Student: A phenylalanine on a helix stands out at this site on a GyrI-like domain-containing protein from Bacillaceae. The binder is a nanobody, and both chains are numbered sequentially, without an antibody scheme.

Target: MSYDILTLAAYRAIGLKWEGTFSEIVPNLKNVIQQMEDRADELEHKINSNIQLGLSYHTIENGFVHYAVYEVSEEQEIPDGMMEIKVPERTYV

Starting nanobody: QVQLVETGGGLVQAGGSLRLSCAASGNTSGLFLLGWFRQAPGKQRELVAAIFLGTIINYADSVKGRFTISRDNTKGSVYLQMNSLKPEDTAVYYCAALRFDESGSMIEYWGRGTQVTVSS

Here is the predicted structure of the unmutated complex.
């Protein structure tokens, strides 16, 4: 038996934030994902323009926060209504 | 893809119990949501109980303490145990799964639904 250790490098992403309850999930999350896809060309330096990342966090009691974002290689001007997220380096076992 | 088939609906008297089953087949790993929605006549479809992100269970306030969602990972089945049923629980119950594809788009999978009718 062997164990694999994976270290994923830190990365930068830019996109839209949605926050809501579990009951609001389907129409609102779908809209944010579509809005980010529609606005993808506003971002420069996307690592892969065909892949939108979804980062979901259970940080509120009756719901969650979702970030619909694209990974980017460089700092750039943040389009209106978007935000930058920096995801730190992580090691997986 | 994911295929969902519900069973276990029917007619029951108020105060009774039913157990709904959903056979989920296909690639069920990495689902954002797997669970149950319901729709009563003239109302919008609403979340009843679901497993989010593989581990987080949430219930609608109206069913807390009466309904229990569970999953058999070896069979790929999800269940809804419904106790202390009330006439207001009458609805078509849908098994549903949500996932994000490789491009980040949300994909919805829905069963055909099973009728639950609670008589007074």
């Amino acid at each position: 038996m062997s164990y694999d250790i994976l270290t994923l490098a830190a990365y930068r992403a830019i996109g839209l934030k949605w926050e809501g309850t579990f009951s609001e999930i389907v129409p609102n999350l779908k809209n944010v994902i579509q809005q980010m896809e529609d606005r993808a060309d506003e971002l420069e330096h996307k690592i892969n323009s065909n892949i939108q990342l979804g980062l979901s966090y259970h940080t509120i009691e009756n719901g969650f926060v979702h970030y619909a974002v694209y990974e980017v290689s460089e700092e750039q001007e943040i389009p209106d209504g978007m935000m930058e997220i920096k995801v730190p380096e992580r090691t997986y076992v | 893809q994911v295929q969902l088939v519900e069973t276990g609906g029917g007619l029951v008297q108020a105060g009774g119990s039913l157990r709904l089953s959903c056979a989920a087949s296909g690639n069920t790993s990495g689902l954002f949501l797997l669970g149950w929605f319901r729709q009563a006549p003239g109302k919008q479809r609403e979340l009843v109980a679901a497993i989010f992100l593989g581990t987080i269970i949430n219930y609608a306030d109206s069913v807390k303490g009466r309904f229990t969602i569970s999953r058999d990972n070896t069979k790929g089945s999800v269940y809804l145990q419904m106790n202390s049923l009330k006439p207001e629980d009458t609805a078509v119950y849908y098994c549903a799964a949500l996932r994000f594809d490789e491009s980040g788009s949300m994909i919805e999978y829905w069963g055909r639904g099973t009728q639950v009718t609670v008589s007074s």

Tutor: Every structure and outcome here is computed, not measured. The starting design has no reliable pose, and we compare each variant with the template, the best design so far.

Student: True or false: S103→R with S105→R, in the binder's CDR3, strengthens predicted binding.

Tutor: False; it is essentially unchanged. Neither version settles into a dependable pose, so there are no contacts to interpret. The template stays.

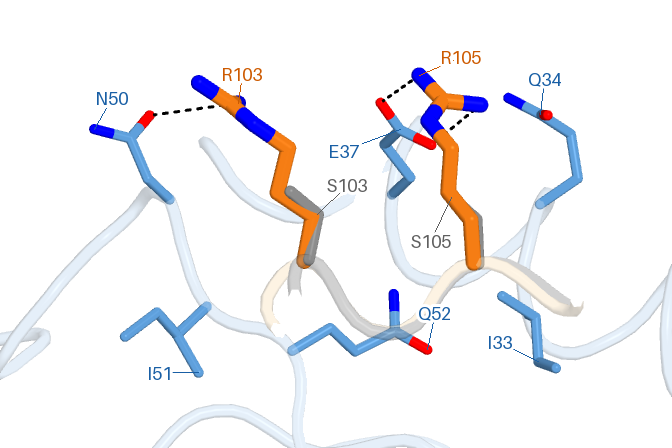
S103→R and S105→R near target I33, E37 and Q52, with old side chains gray, new ones orange and target residues blue. Here and below, any dashes link polar atoms that lie close in one sampled model; the discussion ignores those that don't recur across predictions.

Student: Is L53→R in CDR2 with G104→N in CDR3 enhancing, neutral or detrimental?

Tutor: Enhancing, by prediction, and this becomes the template. A defined pose appears, with R53 hydrogen-bonding to the backbone of target S56. N104 hydrogen-bonds to target Q52 and H66 and rests against target L53 and G54. Both add polar groups that plausibly fix the orientation, though their shares can't be separated.

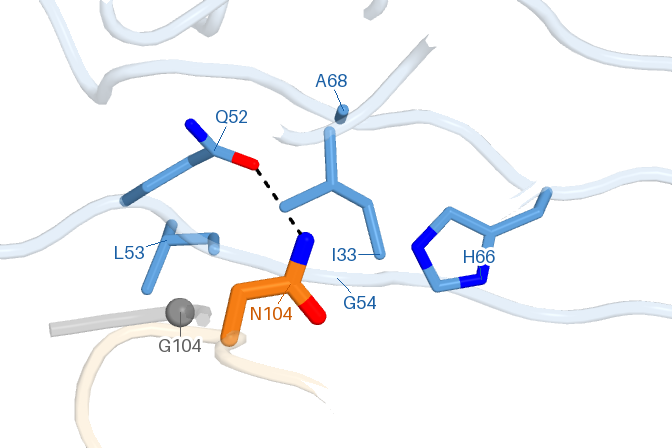
G104→N beside target Q52, L53, G54 and H66.

Student: If F32→I in CDR1 and S103→E were the only differences, would binding stay the same?

Tutor: No, it is predicted to decrease. F32 lies against target F64, while S103 just grazes target N50, I51 and Q52. The variant's pose is uncertain. Losing an aromatic pairing may be the cause, but the new negative charge could also contribute.

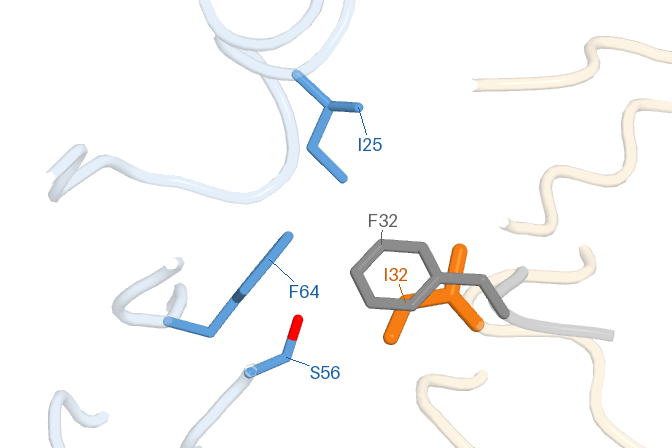
F32→I near target I25, S56 and F64.

Student: How is binding affected by N104→T?

Tutor: Very negatively in the model, which no longer places the binder reliably. Threonine is polar too, but shorter and branched, so it probably cannot reproduce the amide's hydrogen bonds to target Q52 and H66.

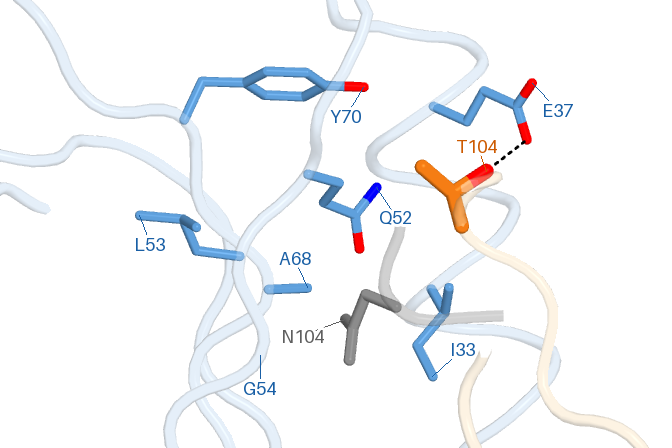
N104→T near target Q52, L53 and G54.

Student: True or false: E108→V in CDR3 improves predicted binding.

Tutor: False; it gets much weaker, and the pose becomes doubtful. E108 forms a salt bridge with target K30, which valine cannot do. As the only substitution, it suggests that this charge pair matters.

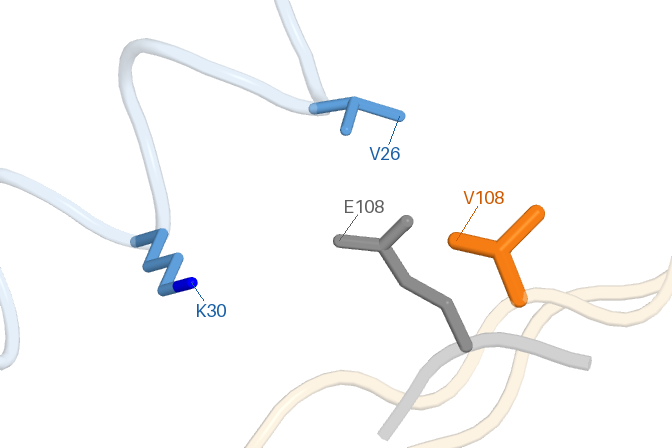
E108→V beside target V26 and K30.

Student: How would you classify N58→F in CDR2 with S103→N and E108→Y?

Tutor: As strongly detrimental in the prediction, with no trustworthy pose. The template's N58 touches target F22 and hydrogen-bonds to target N62. Phenylalanine cannot make that bond, and tyrosine removes the charge facing target K30. Either loss could be responsible, and N103's part is unknown.

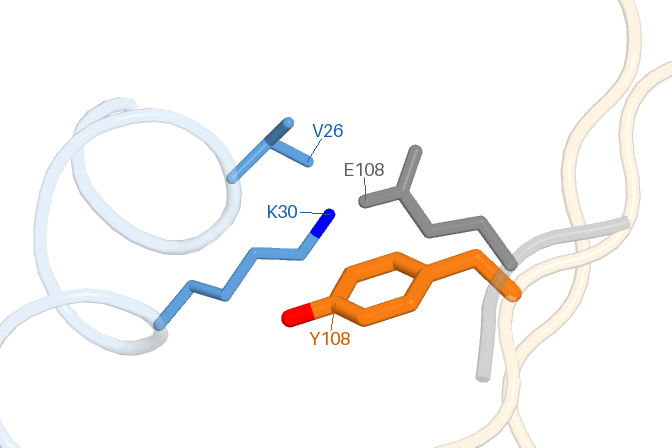
E108→Y laid onto the template's pose, with target V26 and K30.

Student: Would binding hold steady with F100→N and S103→Y, both in CDR3?

Tutor: No, it is expected to fall sharply, and no clear pose remains. F100 nestles against target L29, I33 and H66. A small polar amide seems a poor substitute on that largely hydrophobic patch, although bulky Y103 may also interfere.

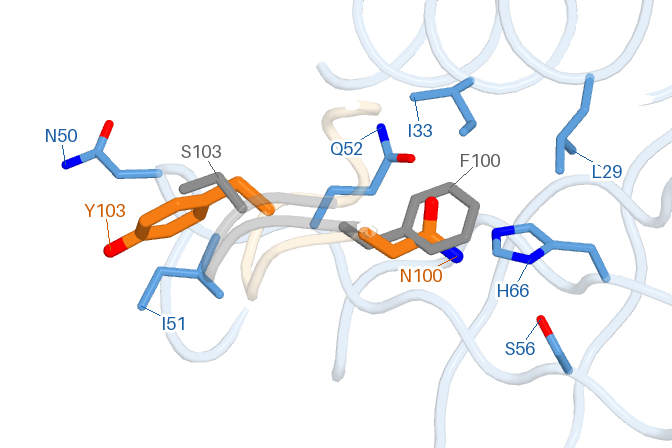
F100→N and S103→Y laid onto the template's pose, with target L29, I33, Q52 and H66.

Student: What do F52→L in CDR2 and S103→N do to binding?

Tutor: They lower it in the model, leaving the placement uncertain. The binder's F52 sits against target F22, that helix phenylalanine, and target F64. Leucine stays hydrophobic but lacks a flat ring, which may matter more than changing the lightly touching S103.

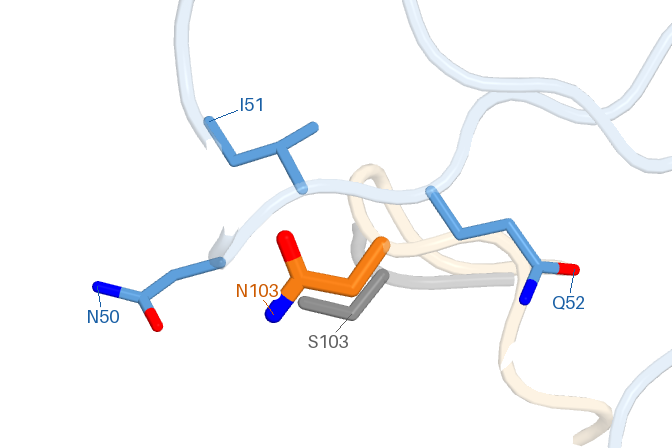
S103→N near target N50, I51 and Q52.

Student: True or false: L33→D in CDR1 with R53→Y strengthens binding.

Tutor: False; predicted binding is far weaker, without a settled pose. L33 only brushes target I25, but aspartate would put a charge by that nonpolar side chain. Tyrosine also replaces the arginine bonded to target S56's backbone. Either could hurt.

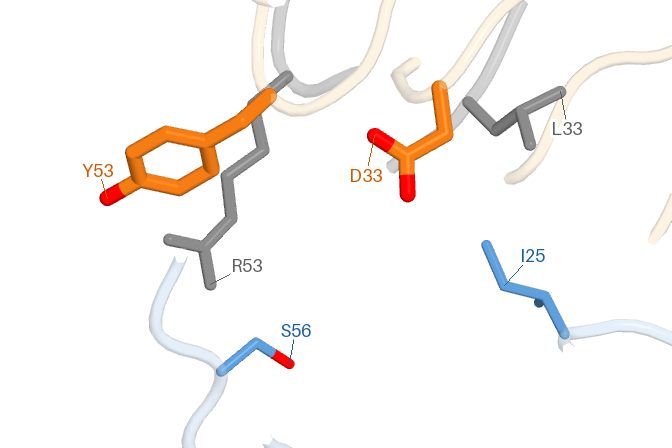
R53→Y and L33→D laid onto the template's pose, with target I25 and S56.

Student: Is S103→R alone enhancing, neutral or detrimental?

Tutor: Enhancing, as computed, and it joins the template. Where serine hardly meets the target, arginine hydrogen-bonds to the backbone of target N50, presumably thanks to its reach. It showed no benefit alongside S105→R earlier, perhaps because that design had no stable pose to build on.

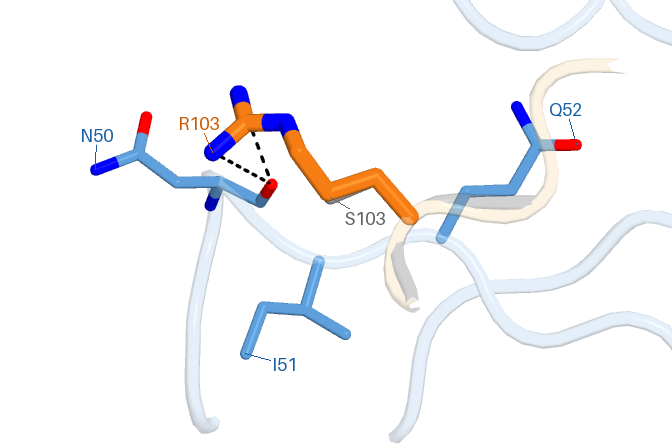
S103→R near target N50, I51 and Q52.

Student: With E102→R, S105→R and M106→L in CDR3, would binding remain the same?

Tutor: No, it is predicted to increase, and all three carry forward. Position 102 skims target I51 and Q52 both before and after. R105 gains a faint touch on target I33 and E37. L106 keeps methionine's contact with target K30 but loses target I25 and L29. Added positive charge near target E37 might help, but the contacts don't really explain the gain.

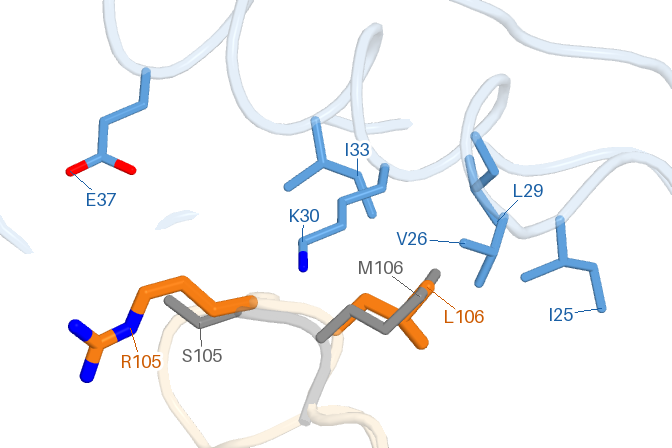
M106→L and S105→R near target I25, L29, K30, I33 and E37.

Student: How is binding affected by F52→Y with E108→D?

Tutor: Positively in the model, giving a new template. Y52 retains target F22 and F64 and adds target H58. D108, though shorter than glutamate, keeps the salt bridge to target K30 and the contact with target V26. Elsewhere, binder L33, N58 and L106 gain packing against target F22, N62 and L29 respectively, while binder L98 leaves target V26. Keeping ring and charge may allow a closer fit, but neither substitution earns sole credit.

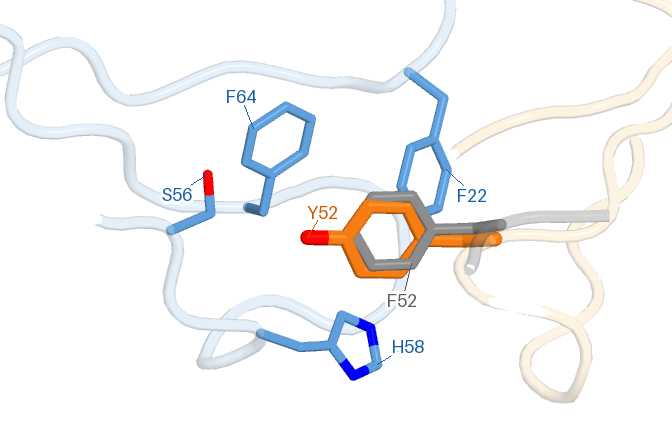
F52→Y among target F22, H58 and F64.

Student: True or false: N104→I strengthens binding.

Tutor: False; predicted binding drops steeply and the pose is no longer credible. Isoleucine's side chain cannot hydrogen-bond to target Q52 or H66. Together with the threonine result, this suggests the spot needs asparagine's shape and amide.

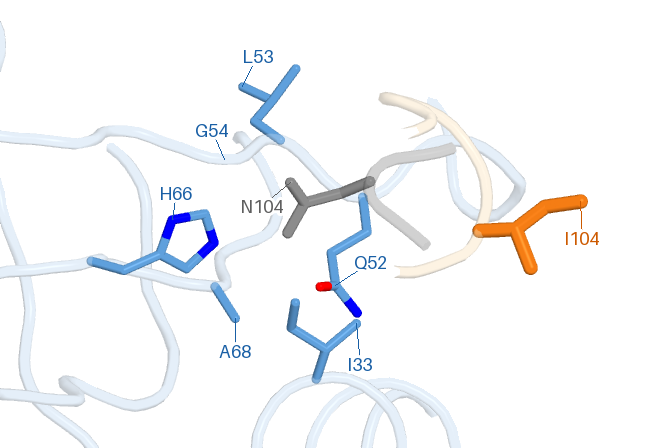
N104→I laid onto the template's pose, with target Q52, G54 and H66.

Student: Where would you class Y52→L with F100→H and R105→K?

Tutor: As heavily detrimental, by prediction, with no firm pose. Leucine removes the ring against target F22, H58 and F64, and histidine offers a smaller, more polar ring to target L29 and I33. R105 only grazes target I33, so lysine seems the least likely cause.

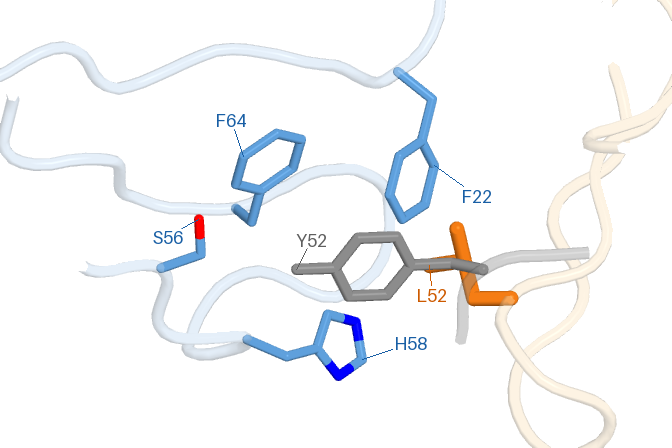
Y52→L laid onto the template's pose, with target F22, H58 and F64.

Student: Would F32→V with N58→Q leave binding as it is?

Tutor: No, the model has it decreasing greatly. Q58 still meets target F22 and N62, but V32 loses target F64 and finds no lasting replacement. Binder L47 also loses target F22, and binder L106 loses target L29. As with isoleucine at 32, the missing ring is a suspect, though neither case isolates it.

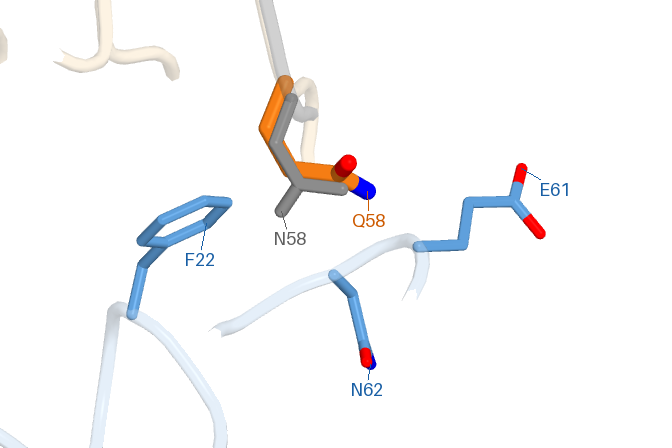
N58→Q near target F22, E61 and N62.

Student: And how does binding respond to L98→W, F100→Y and L106→F in CDR3?

Tutor: Very negatively in the prediction, and the pose becomes unreliable. In the template, these residues together cover target I25, L29, K30, I33 and H66. All three replacements are larger, so crowding against the helix is plausible.

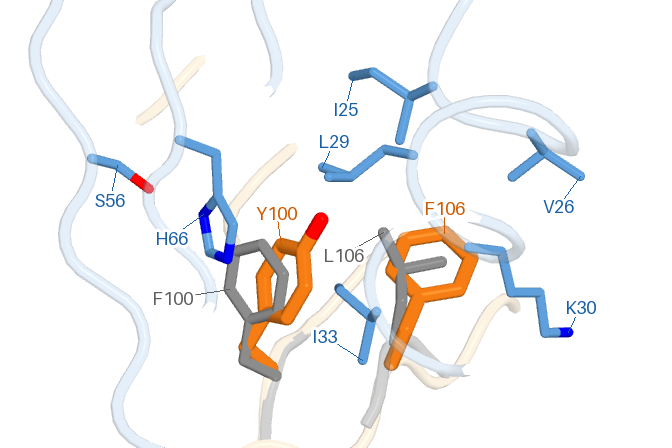
F100→Y and L106→F laid onto the template's pose, with target I25, L29, K30, I33 and H66.

Student: Which design is best overall?

Tutor: The template carrying F52→Y, L53→R, E102→R, S103→R, G104→N, S105→R, M106→L and E108→D. Its predicted binding is far better than the start's, with a confidently modelled interface.

Final nanobody: QVQLVETGGGLVQAGGSLRLSCAASGNTSGLFLLGWFRQAPGKQRELVAAIYRGTIINYADSVKGRFTISRDNTKGSVYLQMNSLKPEDTAVYYCAALRFDRRNRLIDYWGRGTQVTVSS

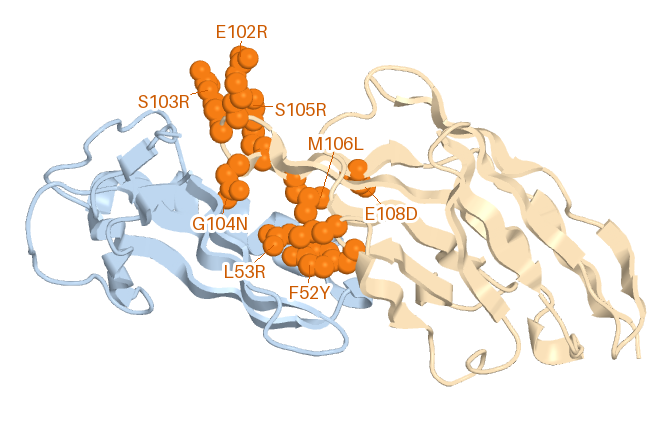
The final complex, with the target pale blue, the binder pale orange and side chains that differ from the start as orange spheres.

Student: So what does this target want from a binder?

Tutor: The predictions favor asparagine at binder 104 for target Q52 and H66, and an acid at binder 108 for target K30. Single substitutions support both, as they do arginine at binder 103, although its backbone bond is not evident in the final model.

With less certainty, they favor aromatic rings at binder 32 and 52 against target F64, with binder L33, L47, Y52 and N58 around target F22. Binder R53 serves target S56's backbone, while binder L98, F100 and L106 cover the hydrophobic helix face at target I25, L29 and I33.

They argue against threonine or isoleucine at binder 104 and against removing the charge at 108. From combined substitutions only, they also discourage trading those rings for aliphatic side chains, making position 100 polar, or enlarging the residues against the helix.